# Mutational analysis of a minibinder against a bacterial GIY-YIG domain-containing protein

The binder covered an exposed strand edge on its target, a bacterial GIY-YIG domain-containing protein, together with a largely aromatic patch on one side and a helical surface rich in lysine and arginine on the other. All structures and binding effects described here were inferred by computation, and none was measured.

Target sequence: MEYGGYTYILTNSRHTVLYIGVTANLAKRLYEHKNYLVPGFTAKYNMHKLVYYERHDRIEDAIRREKQLKGKTRKKKIDLIVSINPKWSDLSVQI

Starting binder, 86 residues: SLDEEIEKEAEELDDLMFKKKIPEDFLESGGKIITPYVIGNLKAIVEINQKTKKAKAFAFKNGKWVEISLEEGIKILKKMIKILKQ

Computed backbone of the complex, before any changes:
Amino acid sequence: MEYGGYTYILTNSRHTVLYIGVTANLAKRLYEHKNYLVPGFTAKYNMHKLVYYERHDRIEDAIRREKQLKGKTRKKKIDLIVSINPKWSDLSVQI
Amino acid sequence: SLDEEIEKEAEELDDLMFKKKIPEDFLESGGKIITPYVIGNLKAIVEINQKTKKAKAFAFKNGKWVEISLEEGIKILKKMIKILKQ
Repeated sequence: MEYGGYTYILTNSRHTVLYIGVTANLAKRLYEHKNYLVPGFTAKYNMHKLVYYERHDRIEDAIRREKQLKGKTRKKKIDLIVSINPKWSDLSVQI
Repeated sequence: SLDEEIEKEAEELDDLMFKKKIPEDFLESGGKIITPYVIGNLKAIVEINQKTKKAKAFAFKNGKWVEISLEEGIKILKKMIKILKQ
């Protein structure tokens, strides 16, 4: 059985910074972000609001998706978020 | 230019990490893409301004991230690429 993965987007309260990541365990990863357990260069941005995620059956597909997003404009990333989360609500309540 | 060279090295590293199924996170702020790289004991951050194409590089020294020259950043990325190709 292949392990699944998530491509996800965090933002700060003002929505000025987007953090795109990949994880096999979204709930655990969100806990790590909220408790500043993720490597220190990102801690200063206070990116704790989950505004987008998508699940893939295979982790390599989640990695491919993250790589695609790295090549897209900020506008395209925002369009993706708004497509499923127009109010920019914190989706972590669903996790 | 050195900006173009470090962007090319970063792209090669990104492609190799994808092939090796190594996830990488990135951050977008103020029109800049900021990518932390951790391969073995090597740590670097590459920042690329999407509009101007100007780059910055950072290394982890004495418990903190410090800006380094693009030449030094390129050398670190090339070492990371070499490690992944072994």

In the starting design, binder Phe26 and Glu28 paired through backbone hydrogen bonds with target Ile20 and Leu18. Binder Leu27, Ile34, Ile45 and Trp65 covered the patch around target Tyr19, Phe41 and Tyr45. The binder's first helix and the following loop lay along the target's helical surface from Glu60 to Lys70.

## E24L

The loop mutation E24L was predicted to improve binding, and this design became the current lead. Binder Glu24 had formed a salt bridge with target Lys70 but sat close to the negatively charged target Glu66. Leucine instead packed against target Ile63, Glu66 and Lys67, and the backbones of binder residues 24 and 25 hydrogen-bonded to Glu66. Relief of charge repulsion and the new contacts probably outweighed the lost salt bridge.

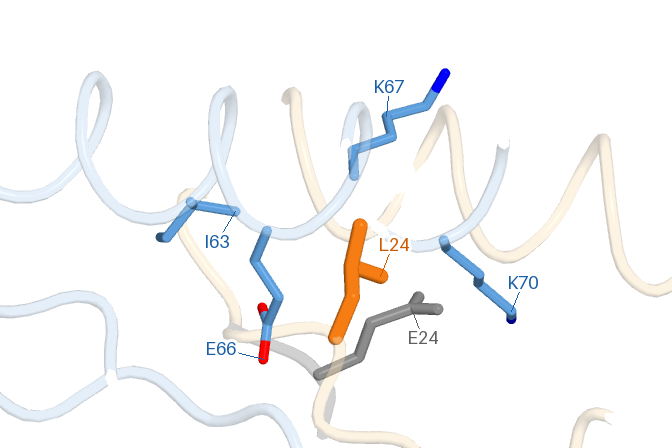
E24L, with the old side chain in gray, the new one in orange, and target Ile63, Glu66, Lys67 and Lys70 in blue. Throughout, dashed lines are the polar contacts of just the one model drawn; some don't hold up in repeat predictions, and the text doesn't count them.

## D15Y and L24K

Together, D15Y and L24K were predicted to impair binding severely. In the current lead, Asp15 in the binder's first helix formed a salt bridge with target Lys67, which binder Leu24 also touched. The mutant could not be placed reliably on the target. Removing an acid and adding a positive charge near Lys67 may both have been unfavorable, but their effects were not separated.

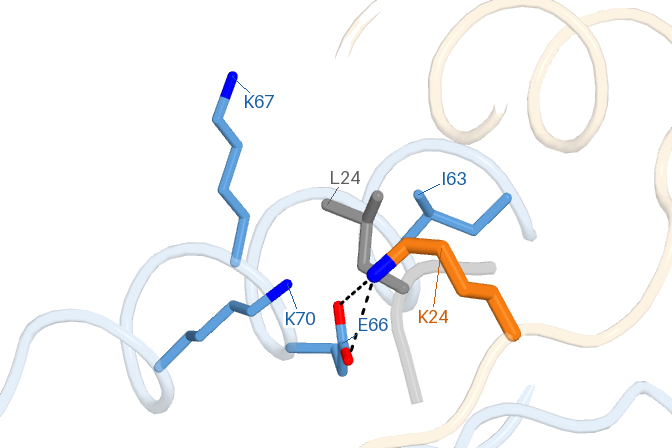
L24K beside target Ile63, Glu66, Lys67 and Lys70.

## L27F and E28R

The design carrying L27F and E28R in the first strand was predicted to weaken binding greatly. Binder Leu27 had rested among target Val17, Tyr19, Phe41, Tyr45 and Met47, while binder Glu28 formed a salt bridge with target Lys77. No dependable bound arrangement emerged. Phenylalanine may have crowded the patch, or arginine may have been repelled by target Arg74 and Lys77.

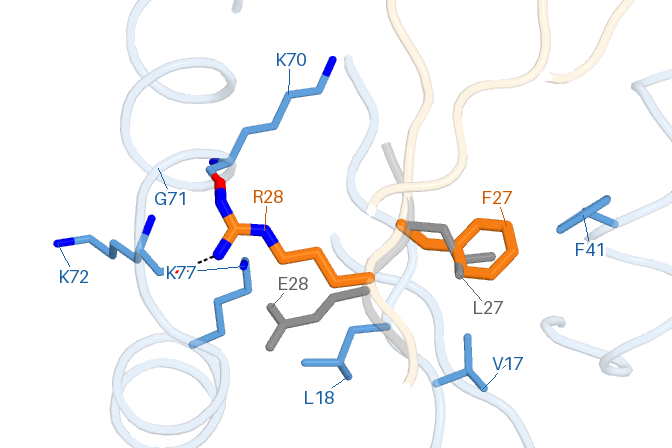
L27F and E28R with target Val17, Leu18, Phe41 and Lys77.

## F26W and E28H

Combining F26W with E28H was predicted to impair binding by a wide margin. Both binder residues kept their backbone bonds to the target strand. However, Trp26 lacked phenylalanine's contact with target Glu66, and His28 replaced the salt bridge to target Lys77 with a hydrogen bond. Strand pairing alone thus appeared insufficient, although either the larger ring or the missing charge could have been responsible.

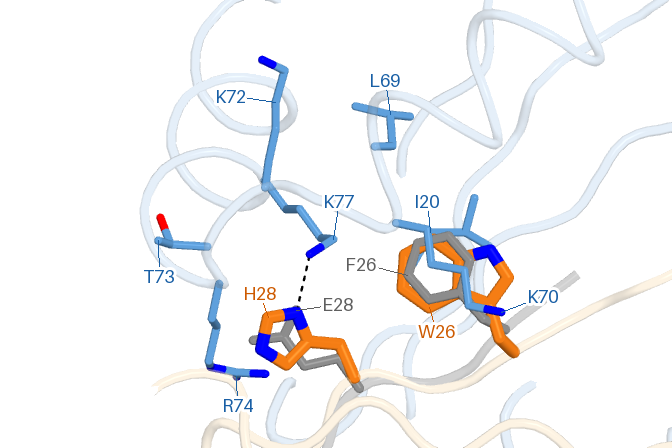
F26W and E28H with target Ile20, Leu69, Lys70, Arg74 and Lys77.

## P23L and L24I

The adjacent mutations P23L and L24I were predicted to weaken binding sharply. Binder Pro23 had lain against target Val22 and Ile63, and the mutant's position on the target was uncertain. Proline restricts the backbone, and isoleucine branches closer to it than leucine does, so either mutation might have disturbed the loop's shape.

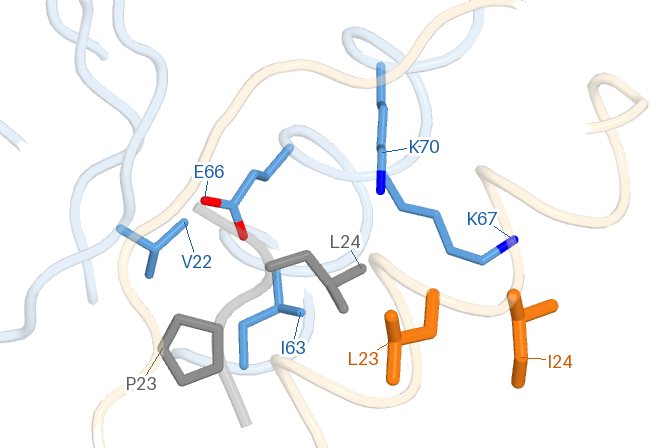
P23L and L24I laid onto the earlier design's pose, near target Val22, Ile63, Glu66 and Lys67.

## F18V and I39V

F18V with I39V was predicted to strengthen binding, and both mutations were carried forward. In the binder's first helix, Val18 retained phenylalanine's contacts with target Ile63 and Lys67 but not Arg64. Binder residue 39, in the second strand, had no consistent target contact before or after. Elsewhere, binder Asp14 gained packing against target Lys67, binder Pro36 reached target Val38, and binder Trp65 hydrogen-bonded to the backbone of target Pro39. The binder may have settled differently, though neither mutation could be credited alone.

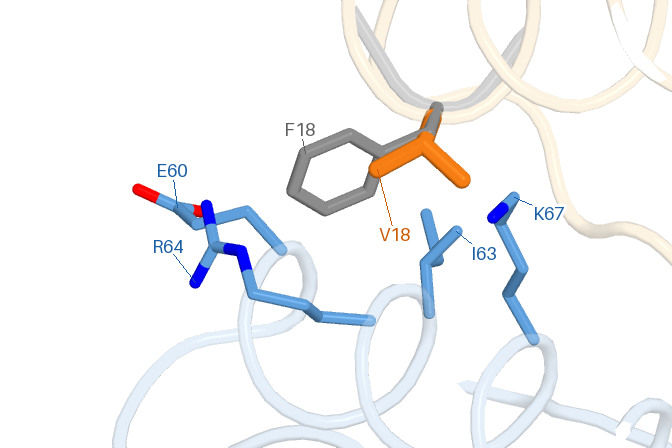
F18V facing target Glu60, Ile63, Arg64 and Lys67.

## V18M and L24Q

Relative to the new lead, V18M with L24Q was predicted to impair binding. Binder Met18 regained contact with target Arg64, but Gln24 only grazed the target where leucine had packed against Glu66 and Lys67. Binder Asp25 also lost its backbone hydrogen bond to target Glu66, suggesting that the loop was less well seated.

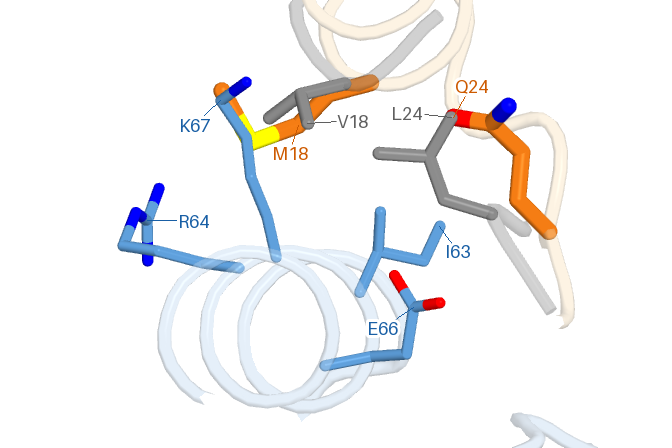
V18M and L24Q with target Ile63, Arg64, Glu66 and Lys67.

## V18M and D25P

Predicted binding was essentially unchanged by V18M with D25P, and the current lead was retained. Binder Met18 again reached target Arg64. Binder Asp25 had hydrogen-bonded to target Tyr19, Val22 and Glu66 and formed a salt bridge with target Arg29, whereas proline simply packed against Tyr19. Removing a negative charge near Glu66 may have offset these losses.

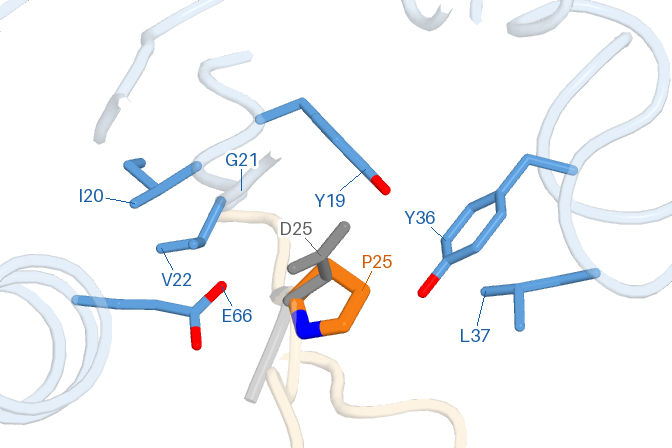
D25P near target Tyr19, Gly21, Val22, Leu37 and Glu66.

## L24Q

On its own, L24Q was predicted to weaken binding. Glutamine made only glancing contact with target Val22 and Glu66, and binder Asp25 again lost its backbone bond to Glu66. This mutation was therefore probably enough to explain the earlier result with V18M and L24Q: in this loop, the polar side chain did not replace leucine's packing.

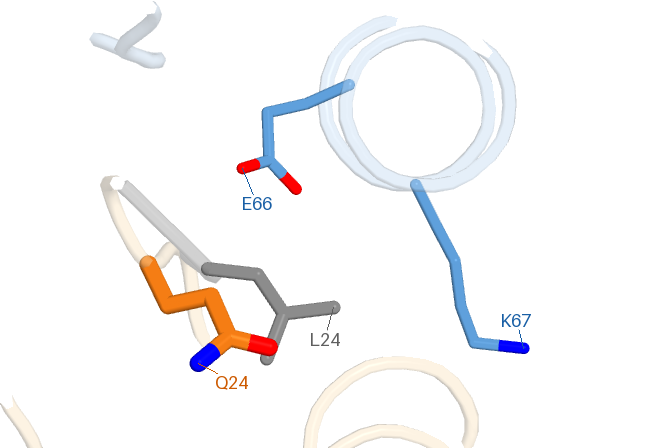
L24Q beside target Glu66 and Lys67.

## L27M

L27M had little effect on predicted binding and was not adopted. Methionine touched target Tyr19, Phe41, Tyr45 and Met47, just as leucine had. A flexible nonpolar side chain of similar size apparently suited this patch equally well.

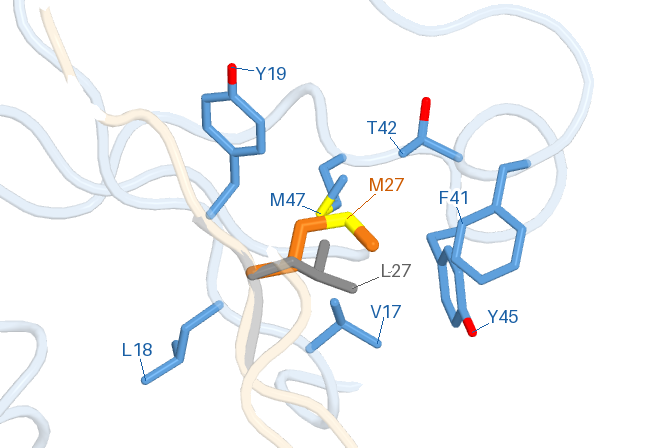
L27M among target Tyr19, Phe41, Tyr45 and Met47.

## D25L

The single mutation D25L was predicted to impair binding severely. Leucine packed against target Tyr19 and Phe41 and kept the backbone bond to target Glu66, but lost aspartate's polar links to target Tyr19, Val22 and Arg29. Proline had given up those links without an evident penalty, so their loss did not fully explain the result. The loop may need either aspartate's bonds or proline's rigidity, and leucine supplied neither.

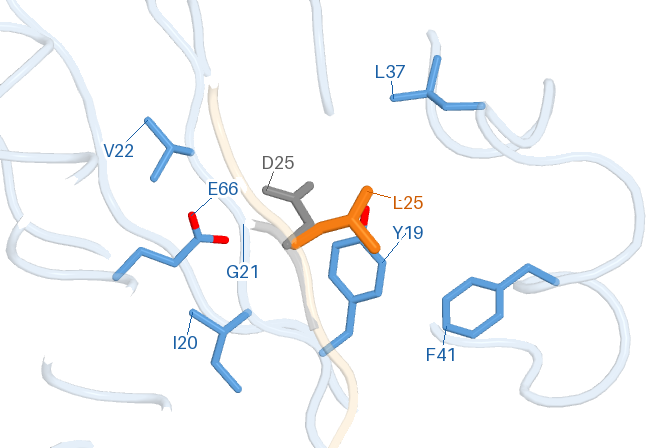
D25L with target Tyr19, Val22, Phe41 and Glu66.

## D25P and L27M

Pairing D25P with L27M left predicted binding about level with the current lead, which stayed in place. Binder Pro25 contacted only target Tyr19, while binder Met27 kept target Tyr19, Tyr45 and Met47 but lost Phe41. The result agreed with the earlier tolerance of both mutations.

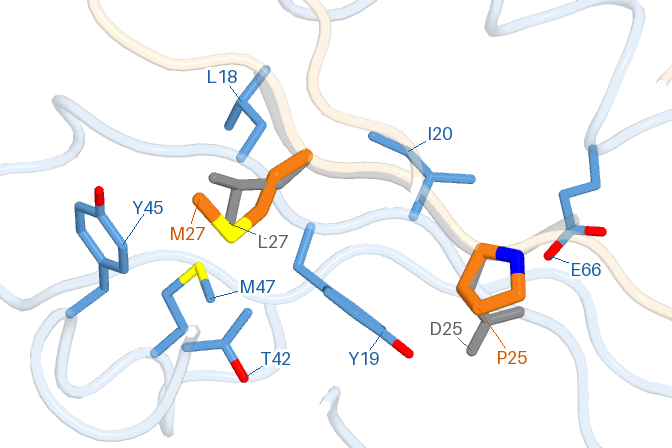
D25P and L27M with target Tyr19, Tyr45, Met47 and Glu66.

## V18M and L27M

The design with V18M and L27M was predicted to bind about as well as the current lead and was not carried forward. Binder Met18 added target Arg64 to its contacts, and binder Met27 exchanged target Phe41 for Val17. Both positions seemed to accept methionine without benefiting from it.

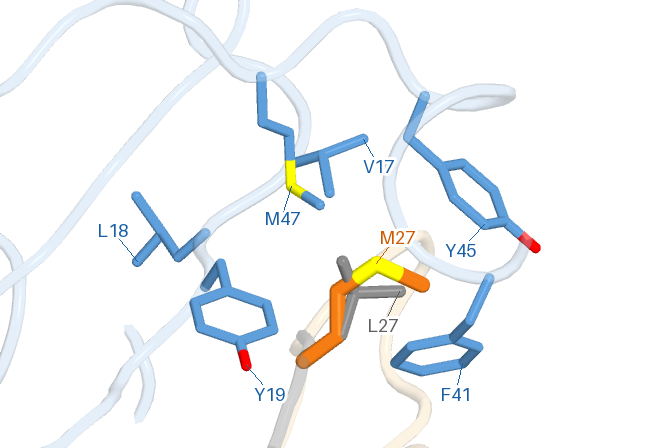
L27M near target Val17, Tyr19, Phe41, Tyr45 and Met47.

## E28Y and Y37Q

E28Y together with Y37Q was predicted to weaken binding greatly. In the current lead, binder Glu28 formed salt bridges with target Arg74 and Lys77, and Tyr37 in the binder's second strand hydrogen-bonded to target Lys70. The mutant yielded no trustworthy complex. Loss of charge pairing was a plausible cause, but Y37Q could also have contributed.

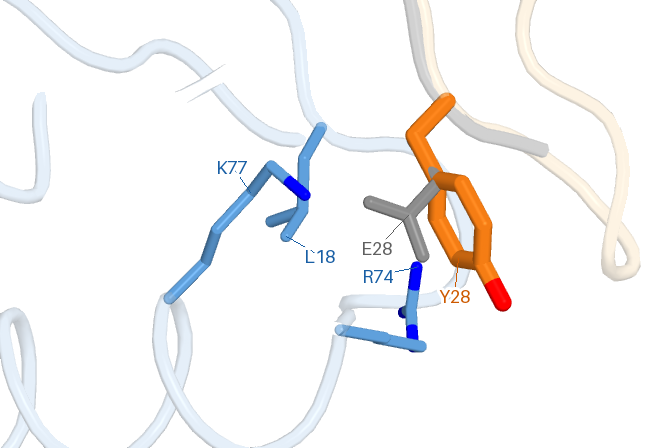
E28Y laid onto the earlier design's pose, with target Leu18, Arg74 and Lys77.

## L24Q and D25P

In combination, L24Q and D25P were predicted to improve binding, and this design became the current lead. Binder Gln24 held the backbone hydrogen bond to target Glu66, and binder Pro25 packed against target Tyr19 and Leu37. L24Q had been unfavorable alone, and designs with D25P had been neutral, so the two positions appeared to be coupled. Proline may have fixed a loop shape that accommodated glutamine. The contacts did not fully explain the gain, since binder Phe26 and Pro36 both lost some packing.

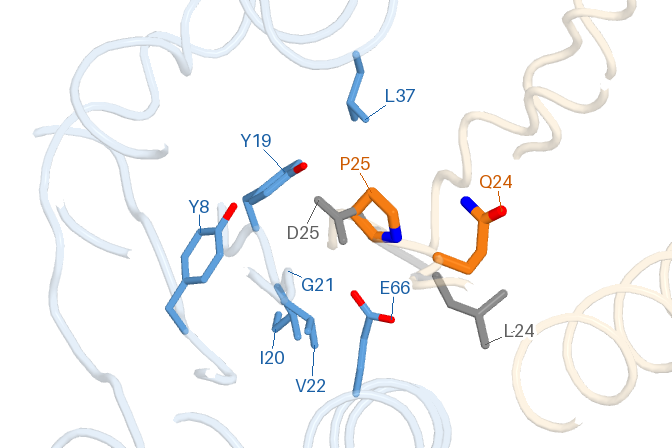
L24Q and D25P with target Tyr19, Val22, Leu37 and Glu66.

## K21E and E28M

Introducing K21E and E28M was predicted to impair binding drastically. Lys21 in the binder's loop had formed a salt bridge with target Glu60, and binder Glu28 had paired with target Arg74 and Lys77. The mutant's binding geometry was unresolved. Reversing one charge and removing another probably disrupted electrostatic matching at both sites, in unknown proportions.

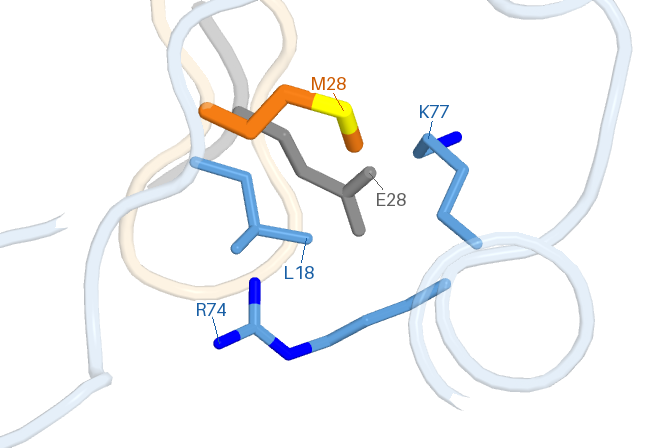
E28M laid onto the earlier design's pose, beside target Leu18, Arg74 and Lys77.

## P36E and W65V

P36E with W65V made no appreciable difference to predicted binding, and neither was kept. In the binder's second strand, Glu36 preserved proline's contact with target Phe41, hydrogen-bonded to its backbone and touched target Gly40. In the fifth strand, binder Val65 met target Phe41 but lost tryptophan's contacts with target Val38 and Pro39. Gains and losses may have cancelled.

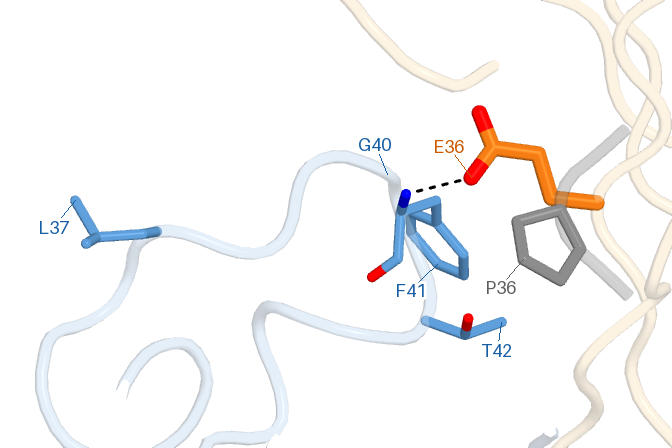
P36E near target Leu37, Gly40, Phe41 and Thr42.

## Final design

The best design overall carried F18V, E24Q, D25P and I39V relative to the start. Together, these mutations were predicted to strengthen binding greatly, and the interface was modelled with confidence.

Final binder: SLDEEIEKEAEELDDLMVKKKIPQPFLESGGKIITPYVVGNLKAIVEINQKTKKAKAFAFKNGKWVEISLEEGIKILKKMIKILKQ

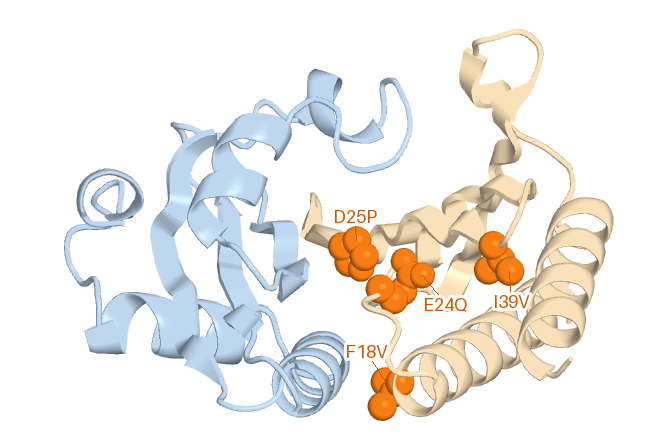
The whole final complex, with the target in pale blue, the binder in pale orange, and side chains that differ from the start as orange spheres.

## What the target wants from a binder

The predictions favored a binder strand paired with target Leu18 and Ile20. On that strand, Phe26 packed against target Ile20, Leu69 and Lys70, leucine or methionine at position 27 covered target Tyr19, Tyr45 and Met47, and Glu28 met target Arg74 and Lys77. Further charge pairs joined binder Asp14, Asp15 and Lys21 to target Lys70, Lys67 and Glu60, respectively. Nonpolar binder residues such as Ile34 and Ile45 covered target Phe41, and valine or methionine sufficed at binder position 18.

In the binder's loop, the predictions favored Pro23 followed by Gln24 and Pro25, with leucine preferred at position 24 when Asp25 was present. They disfavored glutamate at 24 next to target Glu66, glutamine at 24 alongside Asp25, and leucine at 25. Every design that replaced binder Asp15, Lys21, Pro23 or Glu28, or introduced Trp26 or Phe27, was predicted to bind far more weakly. Each of those designs carried two mutations, so they argued for caution at these positions without establishing the cost of any one change.